The target is a DUF5655 domain-containing protein, and the binder is a 93-residue helical minibinder.

Target sequence: MNLQASGAADCVEARWQRLPTTWRLMHERGGSPVLSRGVLALIEAASAEPSLRRLYPFTTRFTLWFSARTSHPFEVVAPAVEPLPGGRFQVLSPTRKRVIGEADTARAAVALVVAGLAQAPYSDPDSDPDADSDPDA
Starting binder sequence: MSFEEILEKSFGYFMENRSPSAEFVLETLLDIVEENKESKSAEEILDLLIKQARKDKKKYGLTNRDIISIAVIVKYHYGLPKEIIEKLVKEFQ

A model of the two together, with the target as the first chain:
Amino acid sequence: MNLQASGAADCVEARWQRLPTTWRLMHERGGSPVLSRGVLALIEAASAEPSLRRLYPFTTRFTLWFSARTSHPFEVVAPAVEPLPGGRFQVLSPTRKRVIGEADTARAAVALVVAGLAQAPYSDPDSDPDADSDPDA
Amino acid sequence: MSFEEILEKSFGYFMENRSPSAEFVLETLLDIVEENKESKSAEEILDLLIKQARKDKKKYGLTNRDIISIAVIVKYHYGLPKEIIEKLVKEFQ
């Protein structure tokens, strides 16, 4: 992948290209095989959705988030999604305050994220996953 | 912690403890390797990685452990020799 002329679109594409490799390595070497496999499945499903593919994906623990910004501080603009220990998936409001759905597959969970993006304009300006897991540098 | 233990445990550490800033720094270091792998020696790439890692550690308030875990992930992305990454790890211990 060539990143020498990194604009925002190039950074987003590079991130989508690299994130699966990072999570495959973490799955193979990091423990928590059900949860890490779930994150891989979510990344793969989300990368196929045009509305999400334009956003910068990032993760905290096992939660996948979608940012309008490519650098810190991130700006979360879609529902978040994470695997559950039992193999299902949970979709969360951008603030993590509410579960907005659950699904049996990564594809179904990502469909809920896409539906949430189109339906609920970003009305929570502090919808930042940093509250629990992203300290400012 | 020995270098072999670092190699073994860094993925779990990063998976459980990383900040979004640490994920961003990983991308920055991966960019350095990608942009220089065809034109620079492993030692030159190591020097670039150390320099950038020191800058970003300060900028984002990262720990040495964060930087070390990032370096291990970069090693496995690109298959960098153990010896190169061991030198980087020593700079941050």

The site on the target combines a helical stretch rich in arginine (Arg15, Arg18, Arg29) and also holding Thr22, Leu25 and Met26, strand residues Tyr56, Phe58, Thr59 and Thr60, and loops containing Gly30, Gly31, Arg61, Phe62, His72 and Phe74. In the starting model, binder helix 1 lays Phe11, Phe14 and Met15 against the greasy patch around target Met26. Helix 2 sets Glu23, Glu27 and Asp31 against target Arg15 and Arg18, while Tyr60 on helix 3 and Tyr76 and His77 on helix 4 add further contacts.

Structures and outcomes alike are computed predictions, not measurements. Each round alters the best design so far, the incumbent; a variant replaces it only if predicted to bind better. All substitutions are in the binder.

Round one tries G12Q on helix 1 with E23D on helix 2; binding to the target rises, per the model, and both are carried forward. Gln12 lightly touches target Gly30 and Gly31, where Gly12 reached only Gly30. Asp23 keeps the salt bridge to target Arg15 but gives up Glu23's packing and hydrogen bonds at target Thr59. The retained charge pairing may be what matters at position 23, though the two changes are not separated.

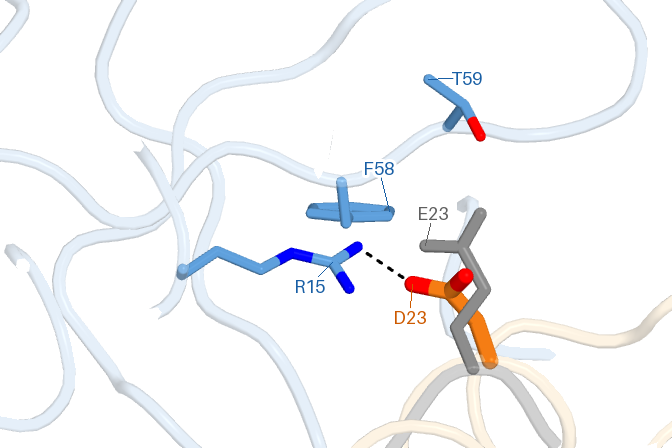
E23D on binder helix 2, with the old side chain in gray, the new one in orange and target Arg15, Phe58 and Thr59 in blue. Throughout, dashed lines are the polar contacts of just the one model drawn; the discussion ignores those that don't recur across predictions.

The predicted affinity for F11Y with P20D shows a large decline from the incumbent. Phe11, on helix 1, packs on target Leu25, Met26 and Arg29; Pro20, at the start of helix 2, packs on target Thr60 and Phe74. The model cannot place the variant with confidence, so its new contacts are unknown. A charged aspartate probably suits the Phe74 surface poorly, but Tyr11 may share the blame.

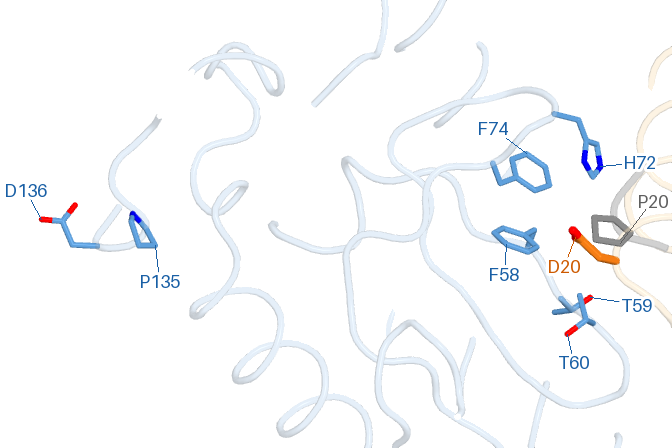
P20D at the start of binder helix 2, near target Phe58, Thr59, Thr60, His72, Phe74, Pro135 and Asp136.

E27D, L30Y and H77T, when placed together in the incumbent, shift predicted binding strongly and unfavorably. On helix 2, Glu27 forms salt bridges with target Arg15 and Arg18, and Leu30 packs on Arg18. On helix 4, His77 packs on target Arg18, Thr21 and Leu25 and hydrogen-bonds to Thr22. No reliable docked arrangement emerges for the variant. Aspartate keeps the charge but is shorter, which may weaken its reach; the triple change cannot say which loss dominates.

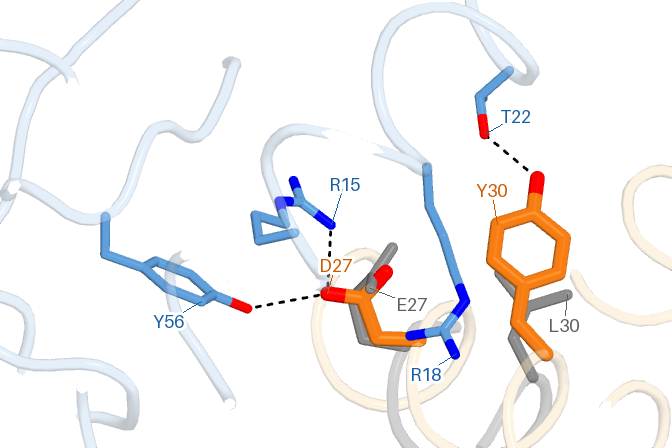
E27D and L30Y on binder helix 2, near target Arg15, Arg18, Thr22 and Tyr56.

The next round tries L7R on helix 1 with L26F on helix 2; binding to the target drops sharply, per the model. Leu7 has no steady contact with the target, and Leu26 only grazes target Thr22. The variant's placement is uncertain, and such slight contacts do not explain so large a loss.

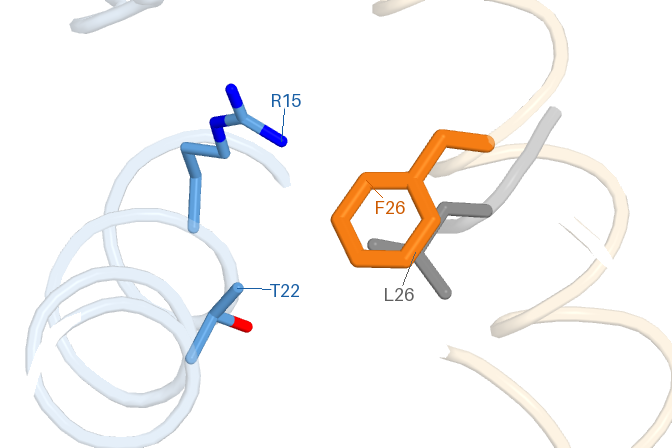
L26F on binder helix 2, near target Arg15 and Thr22.

For E27W with D31T, both on helix 2, the predicted affinity again falls far below the incumbent's. Glu27 bridges target Arg15 and Arg18, and Asp31 forms a salt bridge with the same Arg18. Neither replacement carries a charge, so a likely reason is that two arginines lose their acidic partners. The variant's own pose is too uncertain to confirm this.

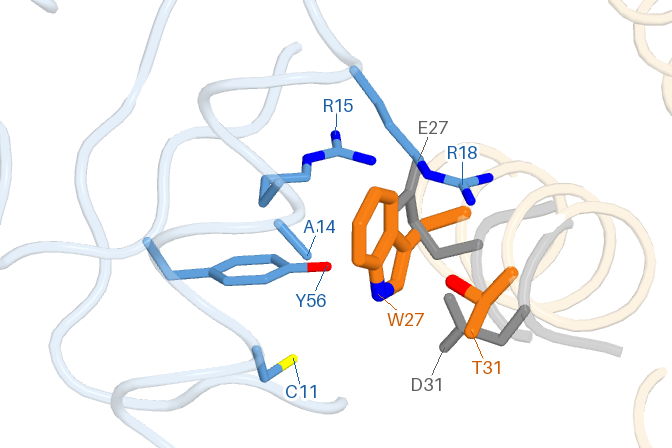
E27W and D31T on binder helix 2, near target Cys11, Ala14, Arg15, Arg18 and Tyr56.

F14I and L26K, when placed in the incumbent, shift predicted binding strongly and unfavorably. Phe14, on helix 1, lightly touches target Met26, and Leu26 brushes target Thr22. Isoleucine stays greasy but loses the aromatic ring, while lysine brings positive charge to a site already rich in arginine. That charge is a plausible problem, but the model settles on no trustworthy pose and the pair is not separated.

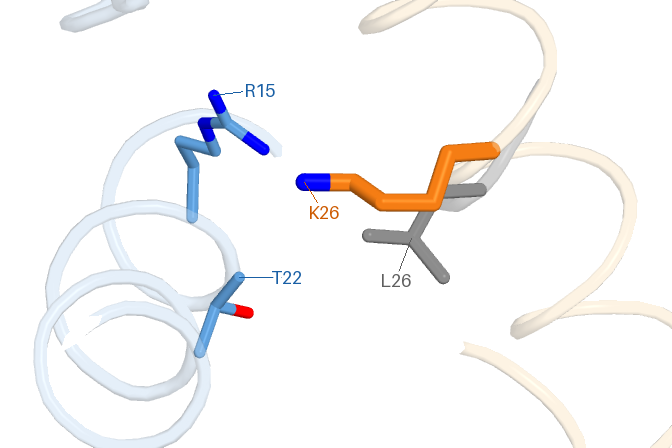
L26K on binder helix 2, near target Arg15 and Thr22.

Another round tries F11Y with E16Q, both on helix 1; binding to the target drops sharply, per the model. Phe11 rests on target Leu25, Met26 and Arg29, whereas Glu16 makes only faint contact with target Ser32 and Arg61. Tyrosine's added hydroxyl may sit badly in the greasy patch, but the variant's pose is unresolved and E16Q could contribute.

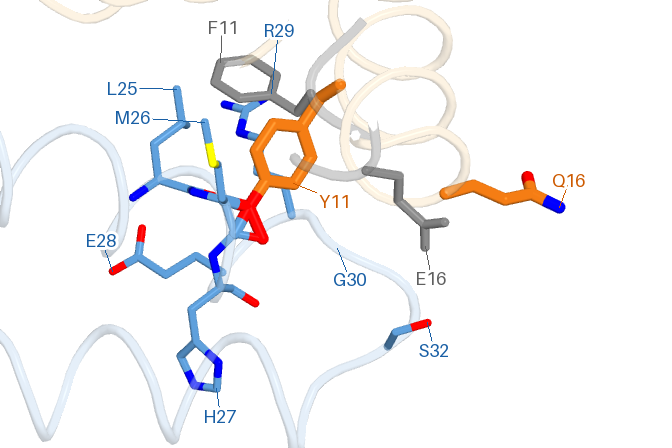
F11Y and E16Q on binder helix 1, near target Leu25, Met26, His27, Glu28, Arg29, Gly30 and Ser32.

For P20A with D31N, both on helix 2, the predicted affinity improves on the incumbent's, and both substitutions are kept. Ala20 packs on target Phe58 and Phe74, where Pro20 packed on Thr60 and Phe74. Asn31 replaces Asp31's salt bridge to target Arg18 with a hydrogen bond. Elsewhere, Phe14 now packs on target Met26, and the binder's Arg18 gains contacts with target Trp23 and Arg61. A small, nonpolar residue seems to suit position 20, though the gain belongs to the pair.

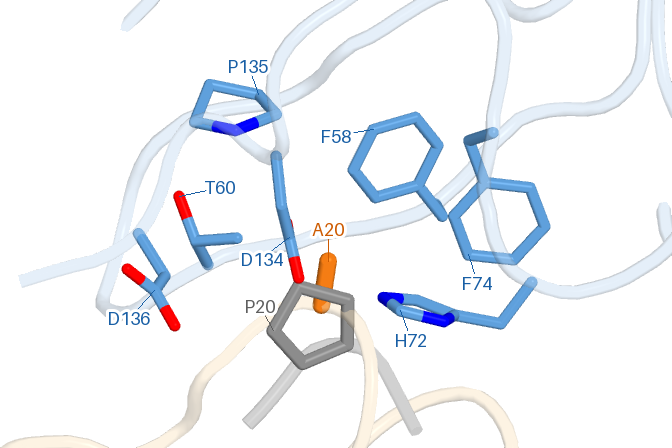
P20A at the start of binder helix 2, near target Phe58, Thr60, His72, Phe74, Asp134, Pro135 and Asp136.

E27L and Y76D, when placed in the incumbent, shift predicted binding strongly and unfavorably. Glu27 packs on and forms salt bridges with target Arg15 and Arg18; Tyr76, on helix 4, packs on target Arg29. Leucine cannot pair with the arginines' charge, a likely cost. Aspartate could in principle attract Arg29 but lacks tyrosine's aromatic surface. The variant has no dependable pose to settle the matter.

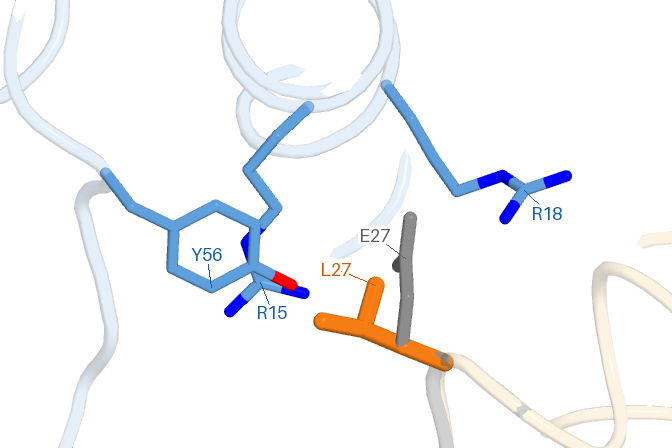
E27L on binder helix 2, laid onto the earlier design's pose near target Arg15, Arg18 and Tyr56.

The next round tries E16D, A20Q and L30V; binding to the target drops sharply, per the model. Glu16 just touches target Arg61, Ala20 packs on target Phe58 and Phe74, and Leu30 packs on target Arg18. Glutamine is larger and more polar than alanine, so it may fit the two phenylalanines less well. With three changes and an uncertain pose, that remains a suspicion.

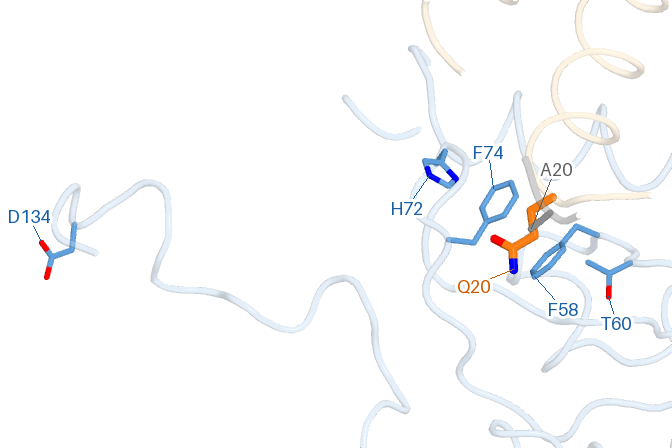
A20Q on binder helix 2, near target Phe58, Thr60, His72, Phe74 and Asp134.

For F11Y, E27D and Y60I, the predicted affinity falls far below the incumbent's, this time with a confident pose. Tyr11 still packs on target Met26 and Arg29 but loses Leu25. Asp27 keeps both salt bridges and gains a hydrogen bond to target Tyr56, yet no longer packs on Arg18. Ile60, on helix 3, loses Tyr60's packing on target His72, perhaps because it lacks an aromatic ring. Retaining the charge pairs does not rescue the combination.

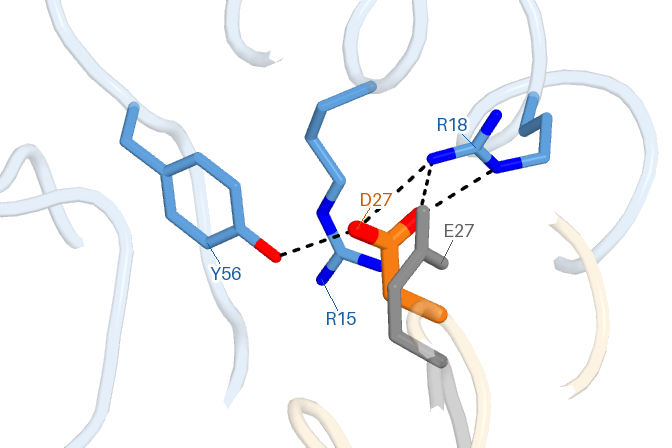
E27D on binder helix 2, near target Arg15, Arg18 and Tyr56.

E27S and L30M, when placed in the incumbent, shift predicted binding unfavorably, a plain loss rather than a large one. Ser27 merely skims target Arg15, Arg18 and Tyr56, with both salt bridges gone, while Met30 still packs on target Arg18. His77 also stops packing on target Leu25. The missing negative charge at position 27 is the likeliest reason.

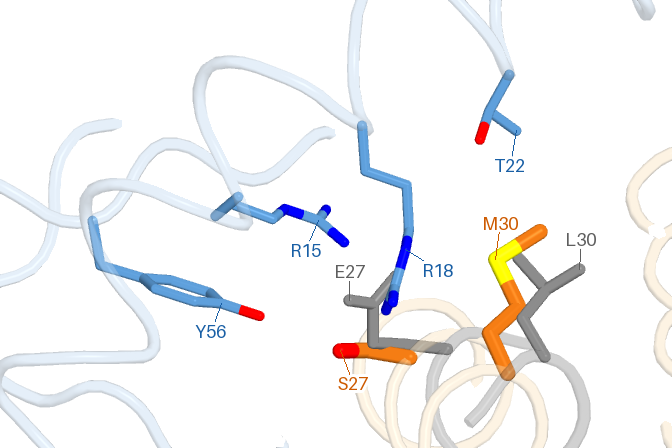
E27S and L30M on binder helix 2, near target Arg15, Arg18, Thr22 and Tyr56.

Another round tries N17D at the end of helix 1, R18S in the following loop and Y60F on helix 3; binding to the target rises, per the model, and all three are carried forward. Asp17 touches target Arg61 as lightly as Asn17 did. Ser18 gives up the old arginine's contacts with target Trp23 and Thr59 but keeps hydrogen bonds to the backbone of target Arg61. Phe60 still packs on target His72, so the hydroxyl appears dispensable there. Removing a positive charge near Arg61 may help, but the three effects are not separated.

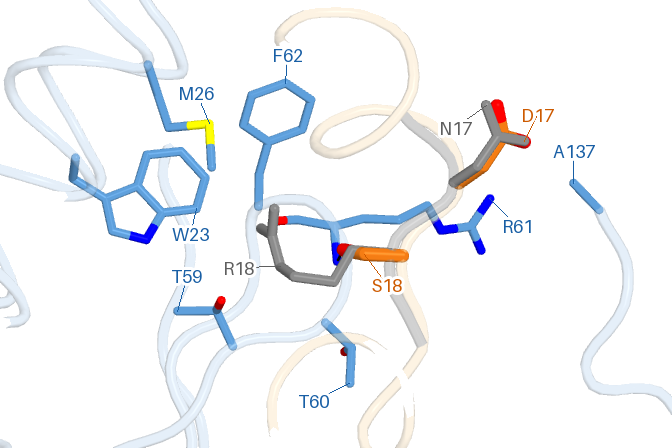
N17D and R18S on the binder, near target Trp23, Met26, Thr59, Thr60, Arg61, Phe62 and Ala137.

For E16K, E27R and Y76D, the predicted affinity falls far below the incumbent's. Glu16 only brushes target Arg61, Glu27 pairs with target Arg15 and Arg18, and Tyr76 packs on and hydrogen-bonds to target Arg29. Arg27 would set like charge against two arginines, a probable source of repulsion. The model offers no firm pose, and the other changes may add to the loss.

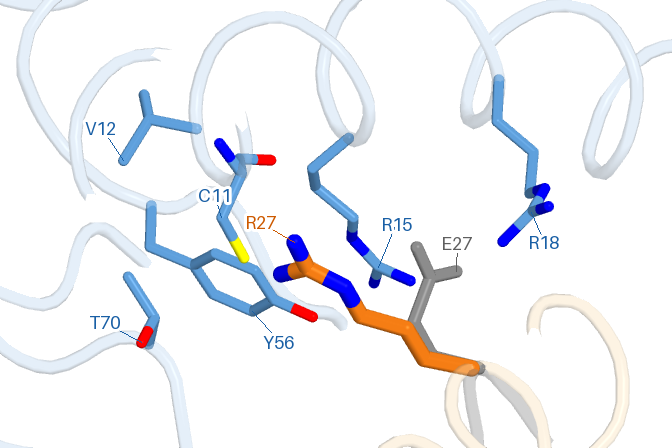
E27R on binder helix 2, laid onto the earlier design's pose near target Cys11, Val12, Arg15, Arg18, Tyr56 and Thr70.

Q12E, E34R and Y78L, when placed in the incumbent, shift predicted binding unfavorably, again a plain loss. Gln12 packs on target Gly31 and hydrogen-bonds to its backbone and to Ser32; Glu12 holds no steady contact. Arg34, on helix 2, packs on target Arg18 but brings like charge close to it. Leu78, on helix 4, loses Tyr78's hydrogen bond to that same Arg18, as expected of a nonpolar side chain.

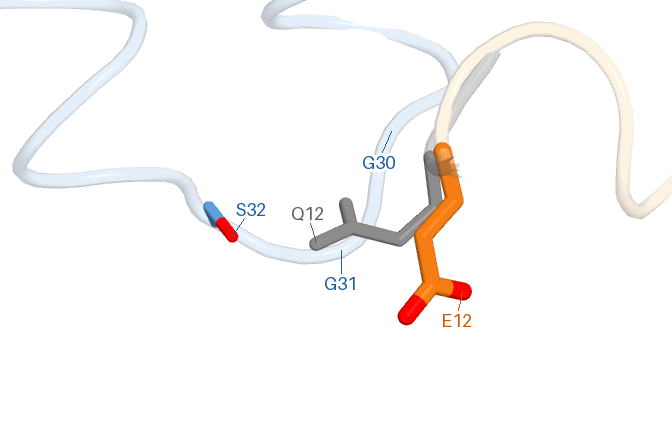
Q12E on binder helix 1, near target Gly30, Gly31 and Ser32.

The next round tries L26Y with L30Q, both on helix 2; binding to the target drops sharply, per the model. Tyr26 actually gains packing and a hydrogen bond at target Thr22, but Gln30 barely reaches target Arg18, which Leu30 packs against. Gln12 and Asp23 also lose contacts, with Ser32 and Thr59 among others. These modest changes do not fully explain the size of the fall.

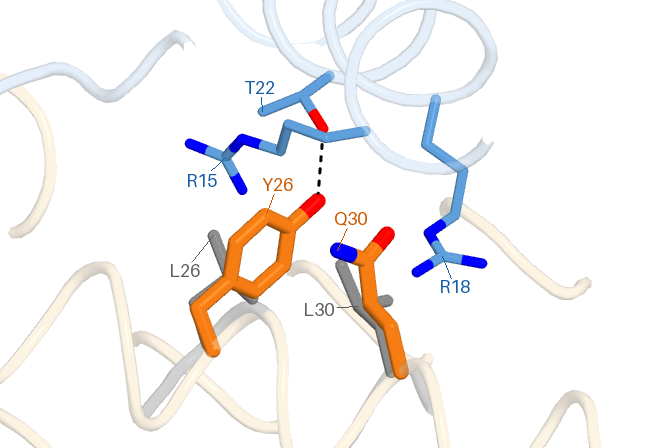
L26Y and L30Q on binder helix 2, near target Arg15, Arg18 and Thr22.

For F24I on helix 2 with Y78R on helix 4, the predicted affinity falls far below the incumbent's. Ile24 still packs on target His72 and Phe74 but loses Ser71, perhaps because it lacks phenylalanine's broad aromatic ring. Arg78 loses Tyr78's hydrogen bond to target Arg18, and like charge is a plausible obstacle. The pair leaves their shares unresolved.

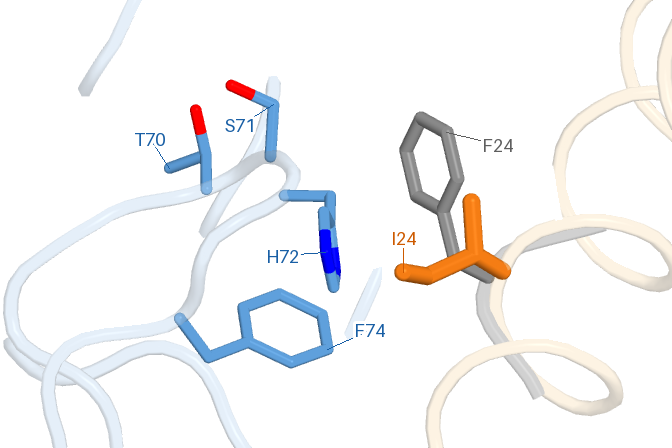
F24I on binder helix 2, near target Thr70, Ser71, His72 and Phe74.

M15D, S19R and A20S, when placed in the incumbent, shift predicted binding strongly and unfavorably. Met15, on helix 1, packs on target Trp23, Met26, Gly30 and Phe62. Ser19, in the loop, lightly touches target Thr59, Thr60 and Asp130, while Ala20 packs on target Phe58 and Phe74. Aspartate is a poor match for Met15's largely greasy surroundings, the likeliest reason, though the variant's pose is not dependable and the other two changes may matter.

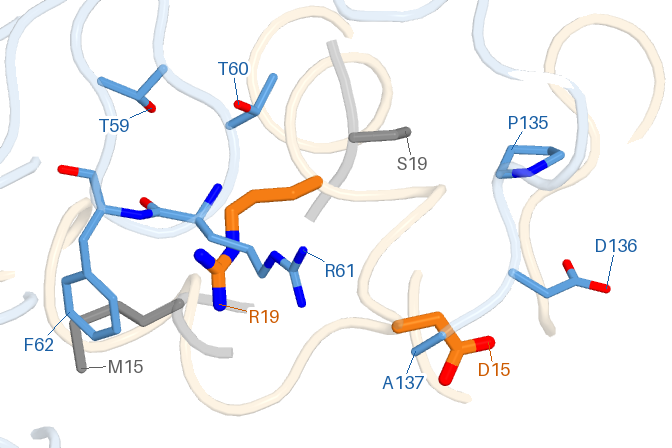
M15D and S19R on the binder, laid onto the earlier design's pose near target Thr59, Thr60, Arg61, Phe62, Pro135, Asp136 and Ala137.

The overall best is therefore the incumbent set by N17D, R18S and Y60F, which also carries G12Q, E23D, P20A and D31N. Its predicted binding is far better than the starting design's.

Final binder sequence: MSFEEILEKSFQYFMEDSSASADFVLETLLNIVEENKESKSAEEILDLLIKQARKDKKKFGLTNRDIISIAVIVKYHYGLPKEIIEKLVKEFQ

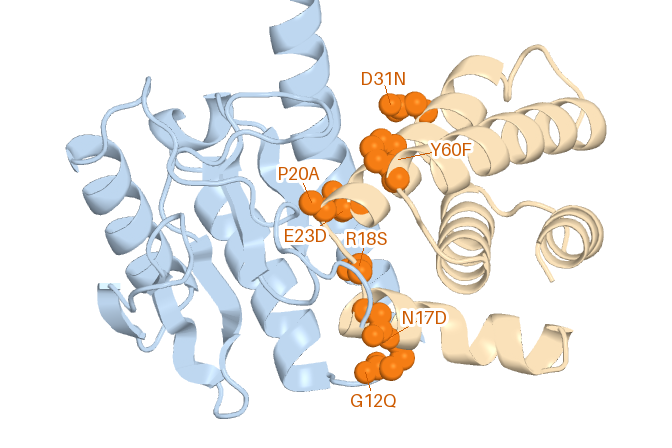
The whole final complex, with the target in pale blue, the binder in pale orange and the side chains that differ from the start as orange spheres.

What do the predictions favor against this target? On helix 1, they favor greasy side chains at 11, 14 and 15 facing Leu25, Met26 and Phe62, with phenylalanine at 11: every variant with tyrosine there does worse, though never tested alone. Neutral Gln12 suits the glycine loop better than glutamate appears to.

On helix 2, they favor acids facing the target's arginines. Asp23 pairs with Arg15, and Glu27 with Arg15 and Arg18; every set that replaces Glu27 loses, even with aspartate. Position 31 is more forgiving, since asparagine's hydrogen bond to Arg18 accompanies a gain. Position 20 favors small, nonpolar alanine near Phe58 and Phe74, and position 24 favors phenylalanine. Leucine remains the best choice seen at 26 and 30, although the contacts only partly say why.

Position 60 favors an aromatic ring against His72, while Tyr76, His77 and Tyr78 supply contacts on helix 4 that no tested replacement improves. The main things to avoid are added positive charge facing Arg15 and Arg18, and charged or bulkier polar groups against the greasy patches. Because every round combines substitutions, these remain predicted tendencies, not proven rules for single positions.